The target is the N-terminal domain-containing protein of the thiol:disulfide interchange protein DsbD, from Actinomycetes.

Target sequence: MSPAGRPRAGSAAAAVLLLGAAGCSANPAPTAAAAATYSGGGVTVTLRLAAGEDGRQLLNATFTPEQAGFHLYSVDLPAGGVDGLGLPTRLTVRGGLTADGATRADRPLRTVSPLGLGVELPVYPDGAVTISLPVRRADAGPTEAVVSFGACSEQRCMVPVTDQVIPLGTVG

Starting nanobody, with residues numbered sequentially along the chain: QVQLQESGGGLVQAGGSLRLSCAASGNTSSIVLTGWYRQAPGKEREFVAGIRGSSTKYADSVKGRFTISRDNAKNTVYLQMNSLKPEDTAVYYCAAVLRFQDSGYWGQGTQVTVSS

The two are predicted to dock like this:
């Protein structure tokens, strides 16, 4: 019985296809490549499951403000903000996947000080930020991501989004 | 969304007093932070005084002379300005920041002129 999955056979022609070909296999193609997308509060959120460097799976959520000059807040901001100001960027999961570590961002923090009144808020630089959440399979069922975020510029803020559910289906 | 309207500016002699008002309308229950700022001709806008909850803050140049206060029933913040100096001459603006946000809504300003 020859191994059906010959890595060598996929090298040249599979550079583009990768997947799938007609087979006798009943297994569905991997679904992890499909991204879930949500738009609201002036931000497009794109979710994608990827492999991490430490062997754990990562759920990556890229929060992209739809207009130039807008920033998002640190994942470590308190839930009520700092004295009511700011809304932490949050990514969690439920259902088939479960969190397996703390979130991390792909950009360093900077500080904004609203109206110069001594409240310093940690924000990411203007534009997109990717928040990565290590995950592992909890069961075979579907997964939902839950996100919260707010986007502001020097001139205005968009309406904040809290606890928005983004279905991911059965992934992993 | 909030709208802010300043009033109470005018011409006053040095040593005199004025009381500025900042009346808020719209989503006023979400206001977390209100402040007064001023801009003299040819200068950048500068902080004067701010109020957040029961906490107040003042620029060094106005401490002891200016007092910020709030009347929640009227959705109005006041700036009592005493012992006015010619250096206090400016357009005075109020600004407010809403809950979960960090950028301000601004009024159109009111002129204060202090003559020698």
């Amino acid at each position: 019985m020859s191994p059906a999955g010959r890595p060598r056979a996929g090298s040249a022609a599979a550079a583009v296809l990768l997947l799938g070909a007609a087979g006798c296999s009943a297994n569905p193609a991997p679904t992890a490549a499909a991204a879930a997308t949500y738009s609201g509060g002036g931000v497009t959120v794109t979710l994608r499951l990827a492999a991490g460097e430490d062997g754990r799976q990562l759920l990556n959520a890229t929060f992209t403000p739809e207009q130039a000059g807008f920033h998002l807040y640190s994942v470590d901001l308190p839930a009520g903000g700092v004295d009511g100001l700011g809304l932490p960027t949050r990514l969690t999961v439920r259902g088939g996947l479960t969190a397996d570590g703390a979130t991390r961002a792909d950009r360093p923090l900077r500080t904004v000080s609203p109206l110069g009144l001594g409240v310093e808020l940690p924000v990411y630089p203007d534009g997109a930020v990717t928040i990565s959440l290590p995950v592992r399979r909890a069961d075979a069922g579907p997964t939902e991501a839950v996100v919260s975020f707010g986007a502001c510029s020097e001139q205005r803020c968009m309406v904040p989004v809290t606890d928005q559910v983004i279905p991911l289906g059965t992934v992993g | 969304q909030v709208q802010l309207q300043e009033s109470g500016g005018g011409l006053v002699q040095a040593g005199g007093s004025l009381r500025l008002s900042c009346a808020a309308s719209g989503n006023t229950s979400s206001i977390v932070l209100t402040g007064w700022y001023r801009q003299a001709p040819g200068k950048e806008r500068e902080f004067v005084a701010g109020i957040r909850g029961s906490s107040t803050k003042y620029a060094d140049s106005v401490k002891g002379r200016f007092t910020i206060s709030r009347d929640n029933a009227k959705n109005t913040v006041y700036l009592q300005m005493n012992s006015l100096k010619p250096e206090d001459t400016a357009v005075y603006y109020c600004a407010a920041v809403l809950r979960f946000q960090d950028s301000g809504y601004w009024g159109q300003g009111t002129q204060v002129t202090v003559s020698s």

The structures here are models, and whether a swap strengthened, weakened or preserved binding was judged by computation, not measured.

## Q101R with D102N

Were the binder to take on Q101R and D102N together, the predicted result would be a severe loss of binding. Both residues sit in CDR3. In the starting design, the binder's Q101 paired backbone to backbone with the target's G86 and packed against C157. Its neighbor D102 hydrogen-bonded to the target's H71 and Y73 and nestled among Y73, P114, L121 and C152.

For the double mutant, the model never settled on a trustworthy placement, so there are no new contacts to read. D102N removes a negative charge from a spot beside a histidine and a tyrosine, which may have hurt, while Q101R adds a positive one. Because the swaps came together, neither can be blamed alone. The starting design remained the baseline.

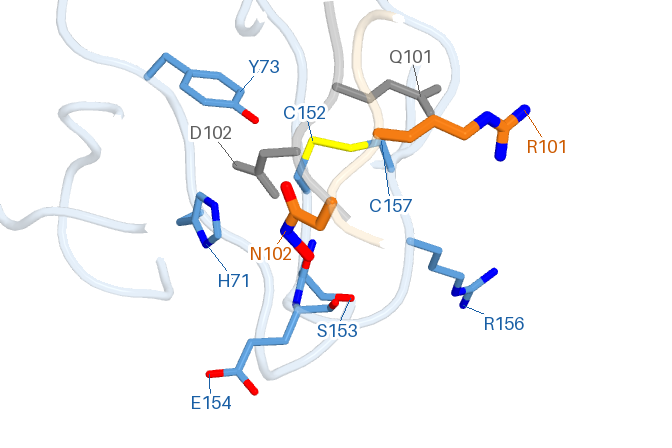
The binder's D102N and Q101R swaps, with old side chains in gray, new ones in orange, and target residues H71, Y73, C152, S153, E154, R156 and C157 in blue. The close-ups each come from a single predicted structure, whose polar contacts are dashed; the description keeps to bonds found in a majority of the models.

## T34S with R52W

When you put T34S and R52W into the binder, predicted affinity for the target rises. T34 is in CDR1 and had no steady contact with the target, either before the swap or after it as serine. R52, in CDR2, had packed on the target's D83 and formed a salt bridge with it.

As tryptophan, residue 52 gave up that salt bridge but kept a hydrogen bond to D83, and it spread onto L117 and V119. A likely reason for the gain is that a large aromatic side chain suits those two greasy residues better than a charged one does. Elsewhere, D102 lost its packing on L121. The pair was not separated here, so the share owed to T34S stays open. Both swaps were carried forward into a new baseline.

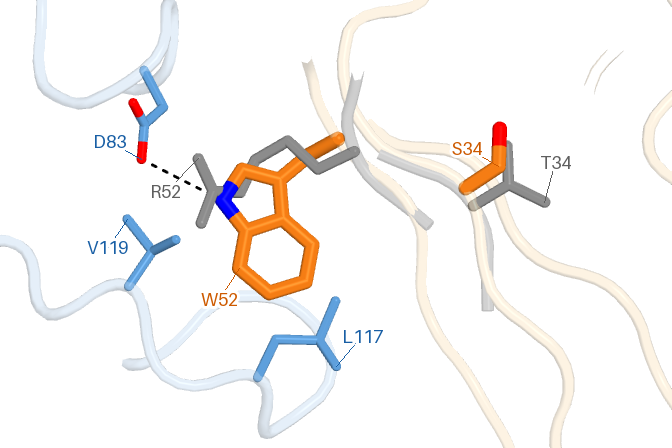
The binder's R52W and T34S swaps, shown with target residues D83, L117 and V119.

## D102E

What D102E produces, where the target is concerned, is much weaker predicted binding. This mutant changed the CDR3 aspartate alone, keeping its negative charge and lengthening the side chain by one carbon.

The modelled contacts changed little. Glutamate still hydrogen-bonded to the target's H71 and Y73, and still packed on V112, P114 and C152. What disappeared was the packing against Y73. The extra length may simply fit this site poorly, but the contacts alone don't account for so large a drop. The baseline kept its aspartate.

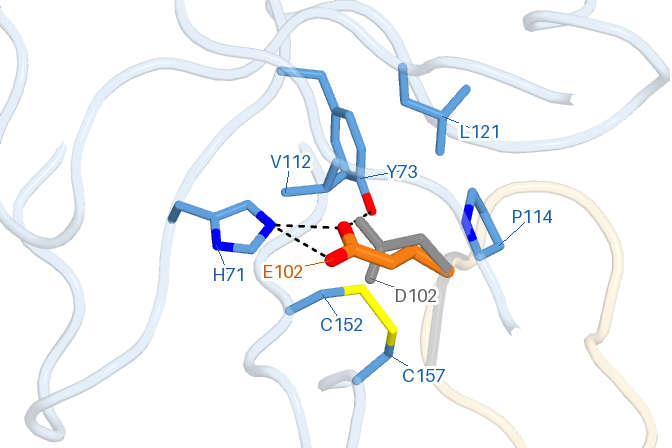
The binder's D102E swap, shown with target residues H71, Y73, V112, P114, L121, C152 and C157.

## W52R

In this model, W52R appears to leave the binder worse at binding the target. The swap put the original arginine back in CDR2 while S34 stayed in place, so it tested position 52 by itself.

The baseline's W52 hydrogen-bonded to the target's D83 and packed on D83, L117 and V119. R52 kept only the packing on D83, and this time the model showed no salt bridge. Losing the aromatic surface over L117 and V119 probably explains the decline. It also suggests that the tryptophan mattered in the earlier double mutant, whatever T34S did. W52 stayed in the baseline.

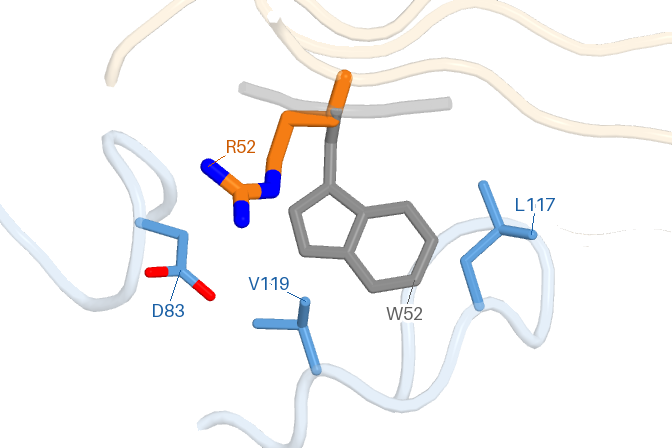
The binder's W52R swap, shown with target residues D83, L117 and V119.

## Q101Y

Were the binder to take on Q101Y, the predicted result would be no real change in binding. The baseline's Q101, in CDR3, shared a backbone-to-backbone hydrogen bond with the target's G86 and packed on C152 and C157.

Tyrosine kept the contact with C157, exchanged C152 for P160, and no longer paired with G86. The neighboring F100 took up a backbone pairing with G86 instead, and the side chain of K57 gained a hydrogen bond to the backbone of G116. These gains may have offset the loss, leaving a bulkier, aromatic residue tolerated but not rewarded. The baseline was left as it was.

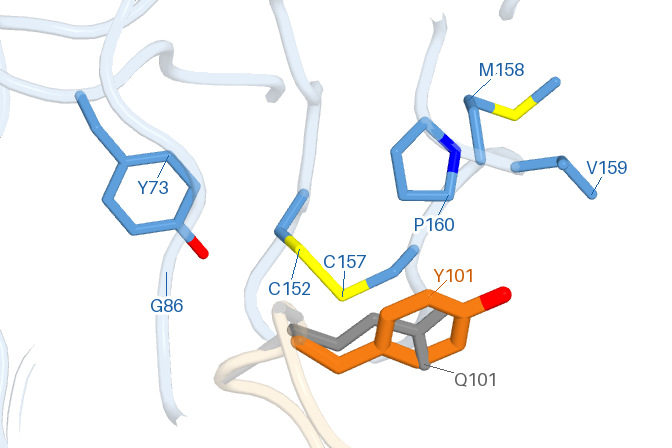
The binder's Q101Y swap, shown with target residues Y73, G86, C152, C157, M158, V159 and P160.

## V97T with D102L

When you put V97T and D102L into the binder, predicted affinity for the target falls sharply. Both positions are in CDR3. In the baseline, V97 packed on the target's L85 and L115, while D102 hydrogen-bonded to H71 and Y73 and packed on Y73, V112, P114 and C152.

The model gave no reliable placement for either new side chain. Leucine cannot make the side-chain hydrogen bonds that aspartate made, which is a plausible source of trouble. Threonine also brings a polar group to a greasy contact. The two effects can't be told apart in this mutant, and neither swap was kept.

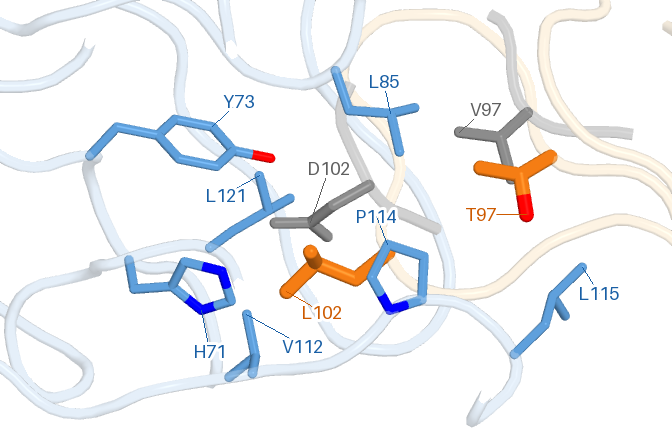
The binder's D102L and V97T swaps, shown with target residues H71, Y73, L85, V112, P114, L115 and L121.

## V32T

What V32T produces, where the target is concerned, is essentially unaltered predicted binding. V32 is in CDR1, and its one listed contact was packing on the target's L85.

Threonine is close to valine in size, though more polar. It held on to L85 and also reached G84. The similar shape probably explains why so little changed: the methyl group that threonine retains can still cover part of the leucine. With no advantage to carry forward, the baseline kept valine.

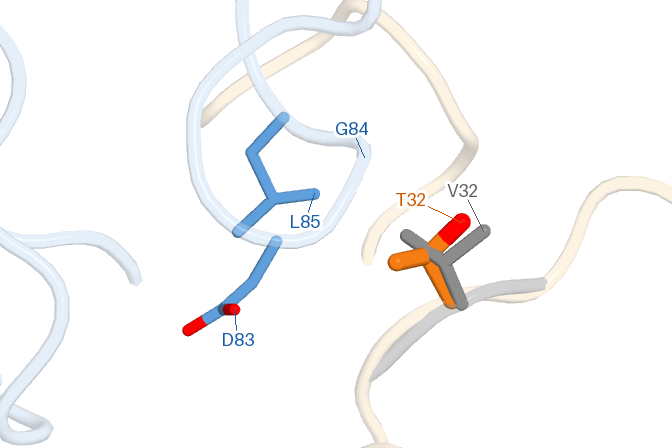
The binder's V32T swap, shown with target residues D83, G84 and L85.

## G104L

In this model, G104L appears to leave the binder worse at binding the target. G104 lies late in CDR3, where it made only faint contact with the target's L115 and Q155.

Leucine did find something to hold, packing directly on L115. But its neighbors paid for it: A95 and V97 both lost their packing on that same L115, and D102 moved off P114 while regaining L121. The inference is that the added bulk crowded a surface the loop already covered well. A greasy side chain on a greasy target residue helps little if it displaces others. The glycine stayed.

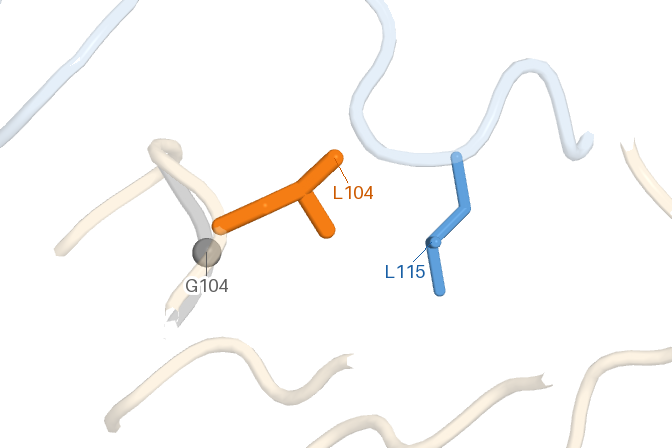
The binder's G104L swap, shown with target residue L115.

## W52R with S54G

Were the binder to take on W52R and S54G, the predicted result would be a loss of binding. Both residues are in CDR2. S54 had no steady contact with the target, and G54 had none either.

At position 52, arginine formed the salt bridge with the target's D83 and packed on D83 and V119. Missing was the baseline tryptophan's contact with L117. Even with its charge paired, then, arginine seems a weaker match for this patch than an aromatic ring. W52R alone had also scored as a setback, but this mutant doesn't reveal what S54G added or took away. The baseline was unchanged.

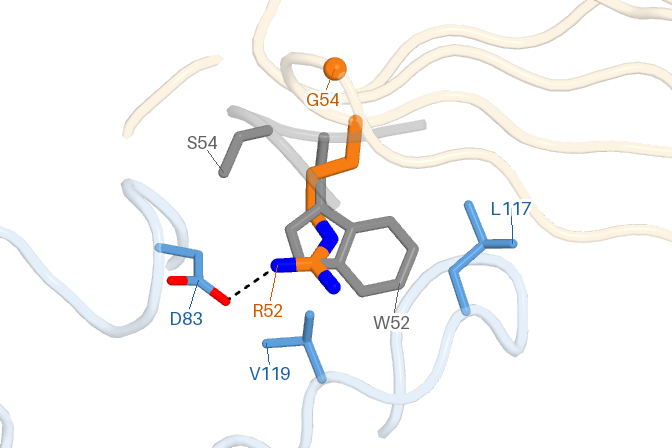
The binder's W52R and S54G swaps, shown with target residues D83, L117 and V119.

## F100Y

When you put F100Y into the binder, predicted affinity for the target roughly holds. F100, in CDR3, packed on the target's G80, G86 and L87, and paired backbone to backbone with G84.

Tyrosine preserved the G84 pairing and the packing on G86 and L87, losing only G80. It is phenylalanine with a hydroxyl group added, so the ring that does the covering was still there. That probably explains the steady result, as the hydroxyl gained no listed hydrogen bond. Phenylalanine stayed in the baseline.

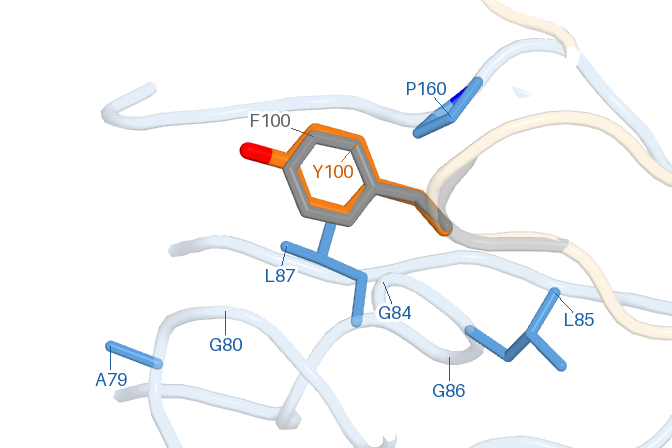
The binder's F100Y swap, shown with target residues A79, G80, G84, L85, G86, L87 and P160.

## S103L

What S103L produces, where the target is concerned, is much the same predicted binding. In the baseline, the side chain of this CDR3 serine hydrogen-bonded to the backbone of the target's S153 and R156, and packed on R156.

Leucine can't make those hydrogen bonds. It spread over E154, Q155, R156 and C157 instead, and V97 picked up packing on P114. One kind of contact seems to have paid for the other: polar bonds were lost and greasy coverage was gained. The baseline kept its serine.

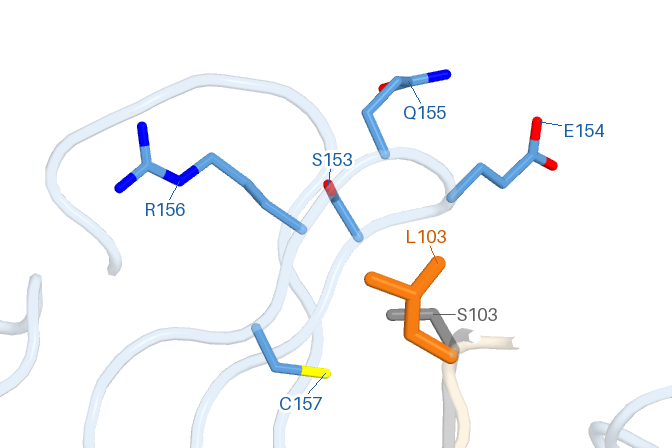
The binder's S103L swap, shown with target residues S153, E154, Q155, R156 and C157.

## K57Q

In this model, K57Q appears to leave the binder better at binding the target. K57 is in CDR2, and in the baseline it only grazed the target's G116, L117 and G118.

Glutamine packed firmly on L117, and its side chain hydrogen-bonded to the backbone of G118. Nearby, W52 added packing on G118. A shorter, uncharged but still polar side chain probably suits this stretch better than a long charged lysine, which had no acidic partner among its contacts. Q57 joined S34 and W52 in the new baseline.

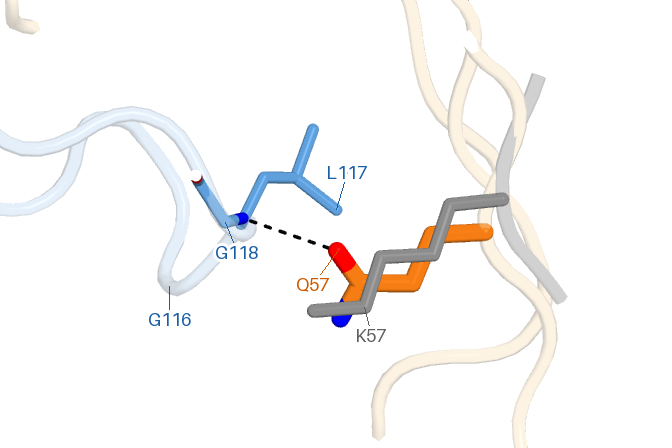
The binder's K57Q swap, shown with target residues G116, L117 and G118.

## V32P with V97P

Were the binder to take on V32P and V97P, the predicted result would be a severe loss of binding. V32 is in CDR1 and V97 in CDR3. In the baseline both packed on the target's L85, and V97 also covered L115.

With two prolines in place, the model offered no dependable position for either residue. Proline stiffens the backbone and lacks the backbone hydrogen that other residues can offer for bonding, so the loops may no longer have held their shape. Since both swaps were made at once, it isn't clear which did more harm. Both valines were retained.

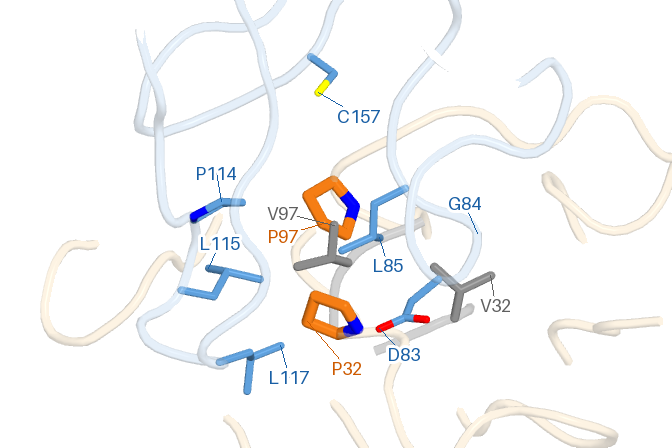
The binder's V97P and V32P swaps, shown with target residues D83, G84, L85, P114, L115, L117 and C157.

## W52R beside Q57

When you put W52R into the binder that carries Q57, predicted affinity for the target falls. By this point the CDR2 tryptophan hydrogen-bonded to the target's D83 and packed on D83, L117, G118 and V119.

Arginine regained the salt bridge with D83 and kept V119, but lost L117 and G118. Q57 also lost its hydrogen bond to the backbone of G118, although L33 gained packing on P114. As before, the charge pairing didn't seem to make up for the missing aromatic surface. The baseline held on to W52.

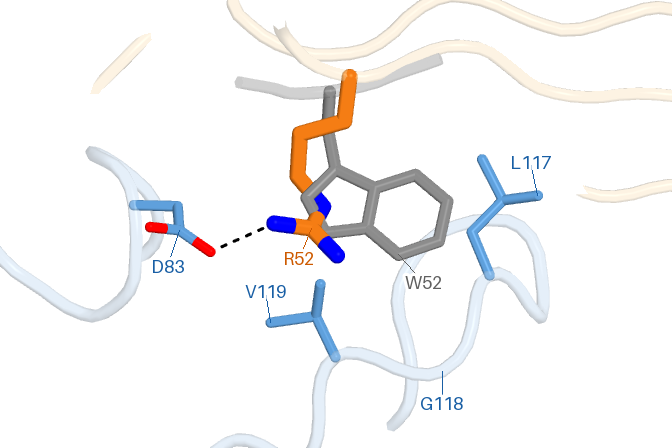
The binder's W52R swap, shown with target residues D83, L117, G118 and V119.

## G50E

What G50E produces, where the target is concerned, is weaker predicted binding. G50 opens CDR2 and barely made contact with the target's L117.

Glutamate packed on L117, yet W52 was displaced from L117 and G118. The tryptophan turned to L85 and traded its hydrogen bond with D83 for one to that residue's backbone, while F100 gained P160. A charged side chain is a poor substitute for an aromatic one against leucine, which may be why the exchange cost more than it brought. The glycine stayed.

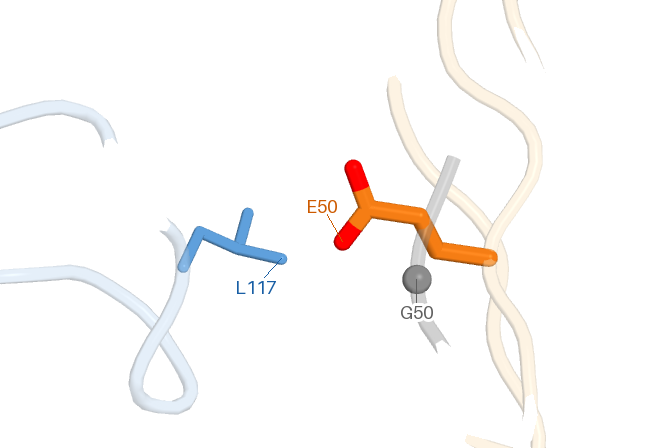
The binder's G50E swap, shown with target residue L117.

## The final design

The best design carried T34S, R52W and K57Q, and was predicted to bind far better than the starting nanobody.

Final sequence: QVQLQESGGGLVQAGGSLRLSCAASGNTSSIVLSGWYRQAPGKEREFVAGIWGSSTQYADSVKGRFTISRDNAKNTVYLQMNSLKPEDTAVYYCAAVLRFQDSGYWGQGTQVTVSS

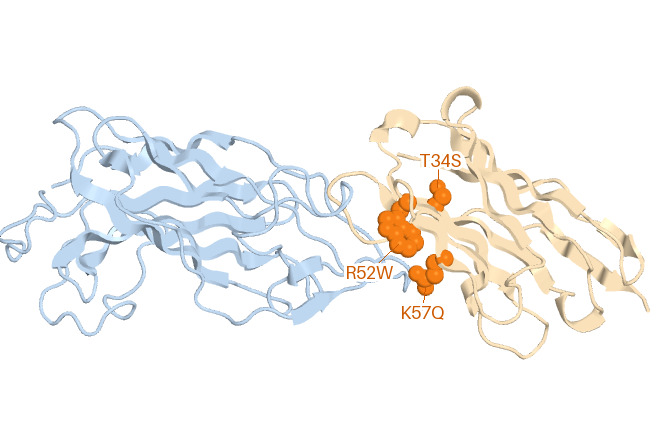
The whole final complex, with the target in pale blue, the binder in pale orange, and the side chains that differ from the start as orange spheres.

## What this target wants from a binder

The predictions favor a large aromatic side chain at position 52, lying over the target's L117 and V119 while bonding to D83. Arginine was weaker there in every comparison, with or without its salt bridge. At 57, they favor a neutral, polar glutamine that can reach the backbone of G118.

D102 looks like the position to protect. Even glutamate, with the same charge, was predicted to be much worse, and the asparagine and leucine mutants also failed badly, though each carried a second swap. Nearby, 100, 101 and 103 look more forgiving: F100Y, Q101Y and S103L each roughly held. Arginine at 101 was tried only alongside D102N, so its own effect is unknown.

Small greasy side chains suit 32 and 97, facing L85 and L115. Threonine was tolerated at 32, but its effect at 97 was never isolated, and the proline pair is best avoided. Finally, the predictions favor leaving the glycines at 50 and 104 alone, since larger side chains there touched the target but pushed better contacts aside.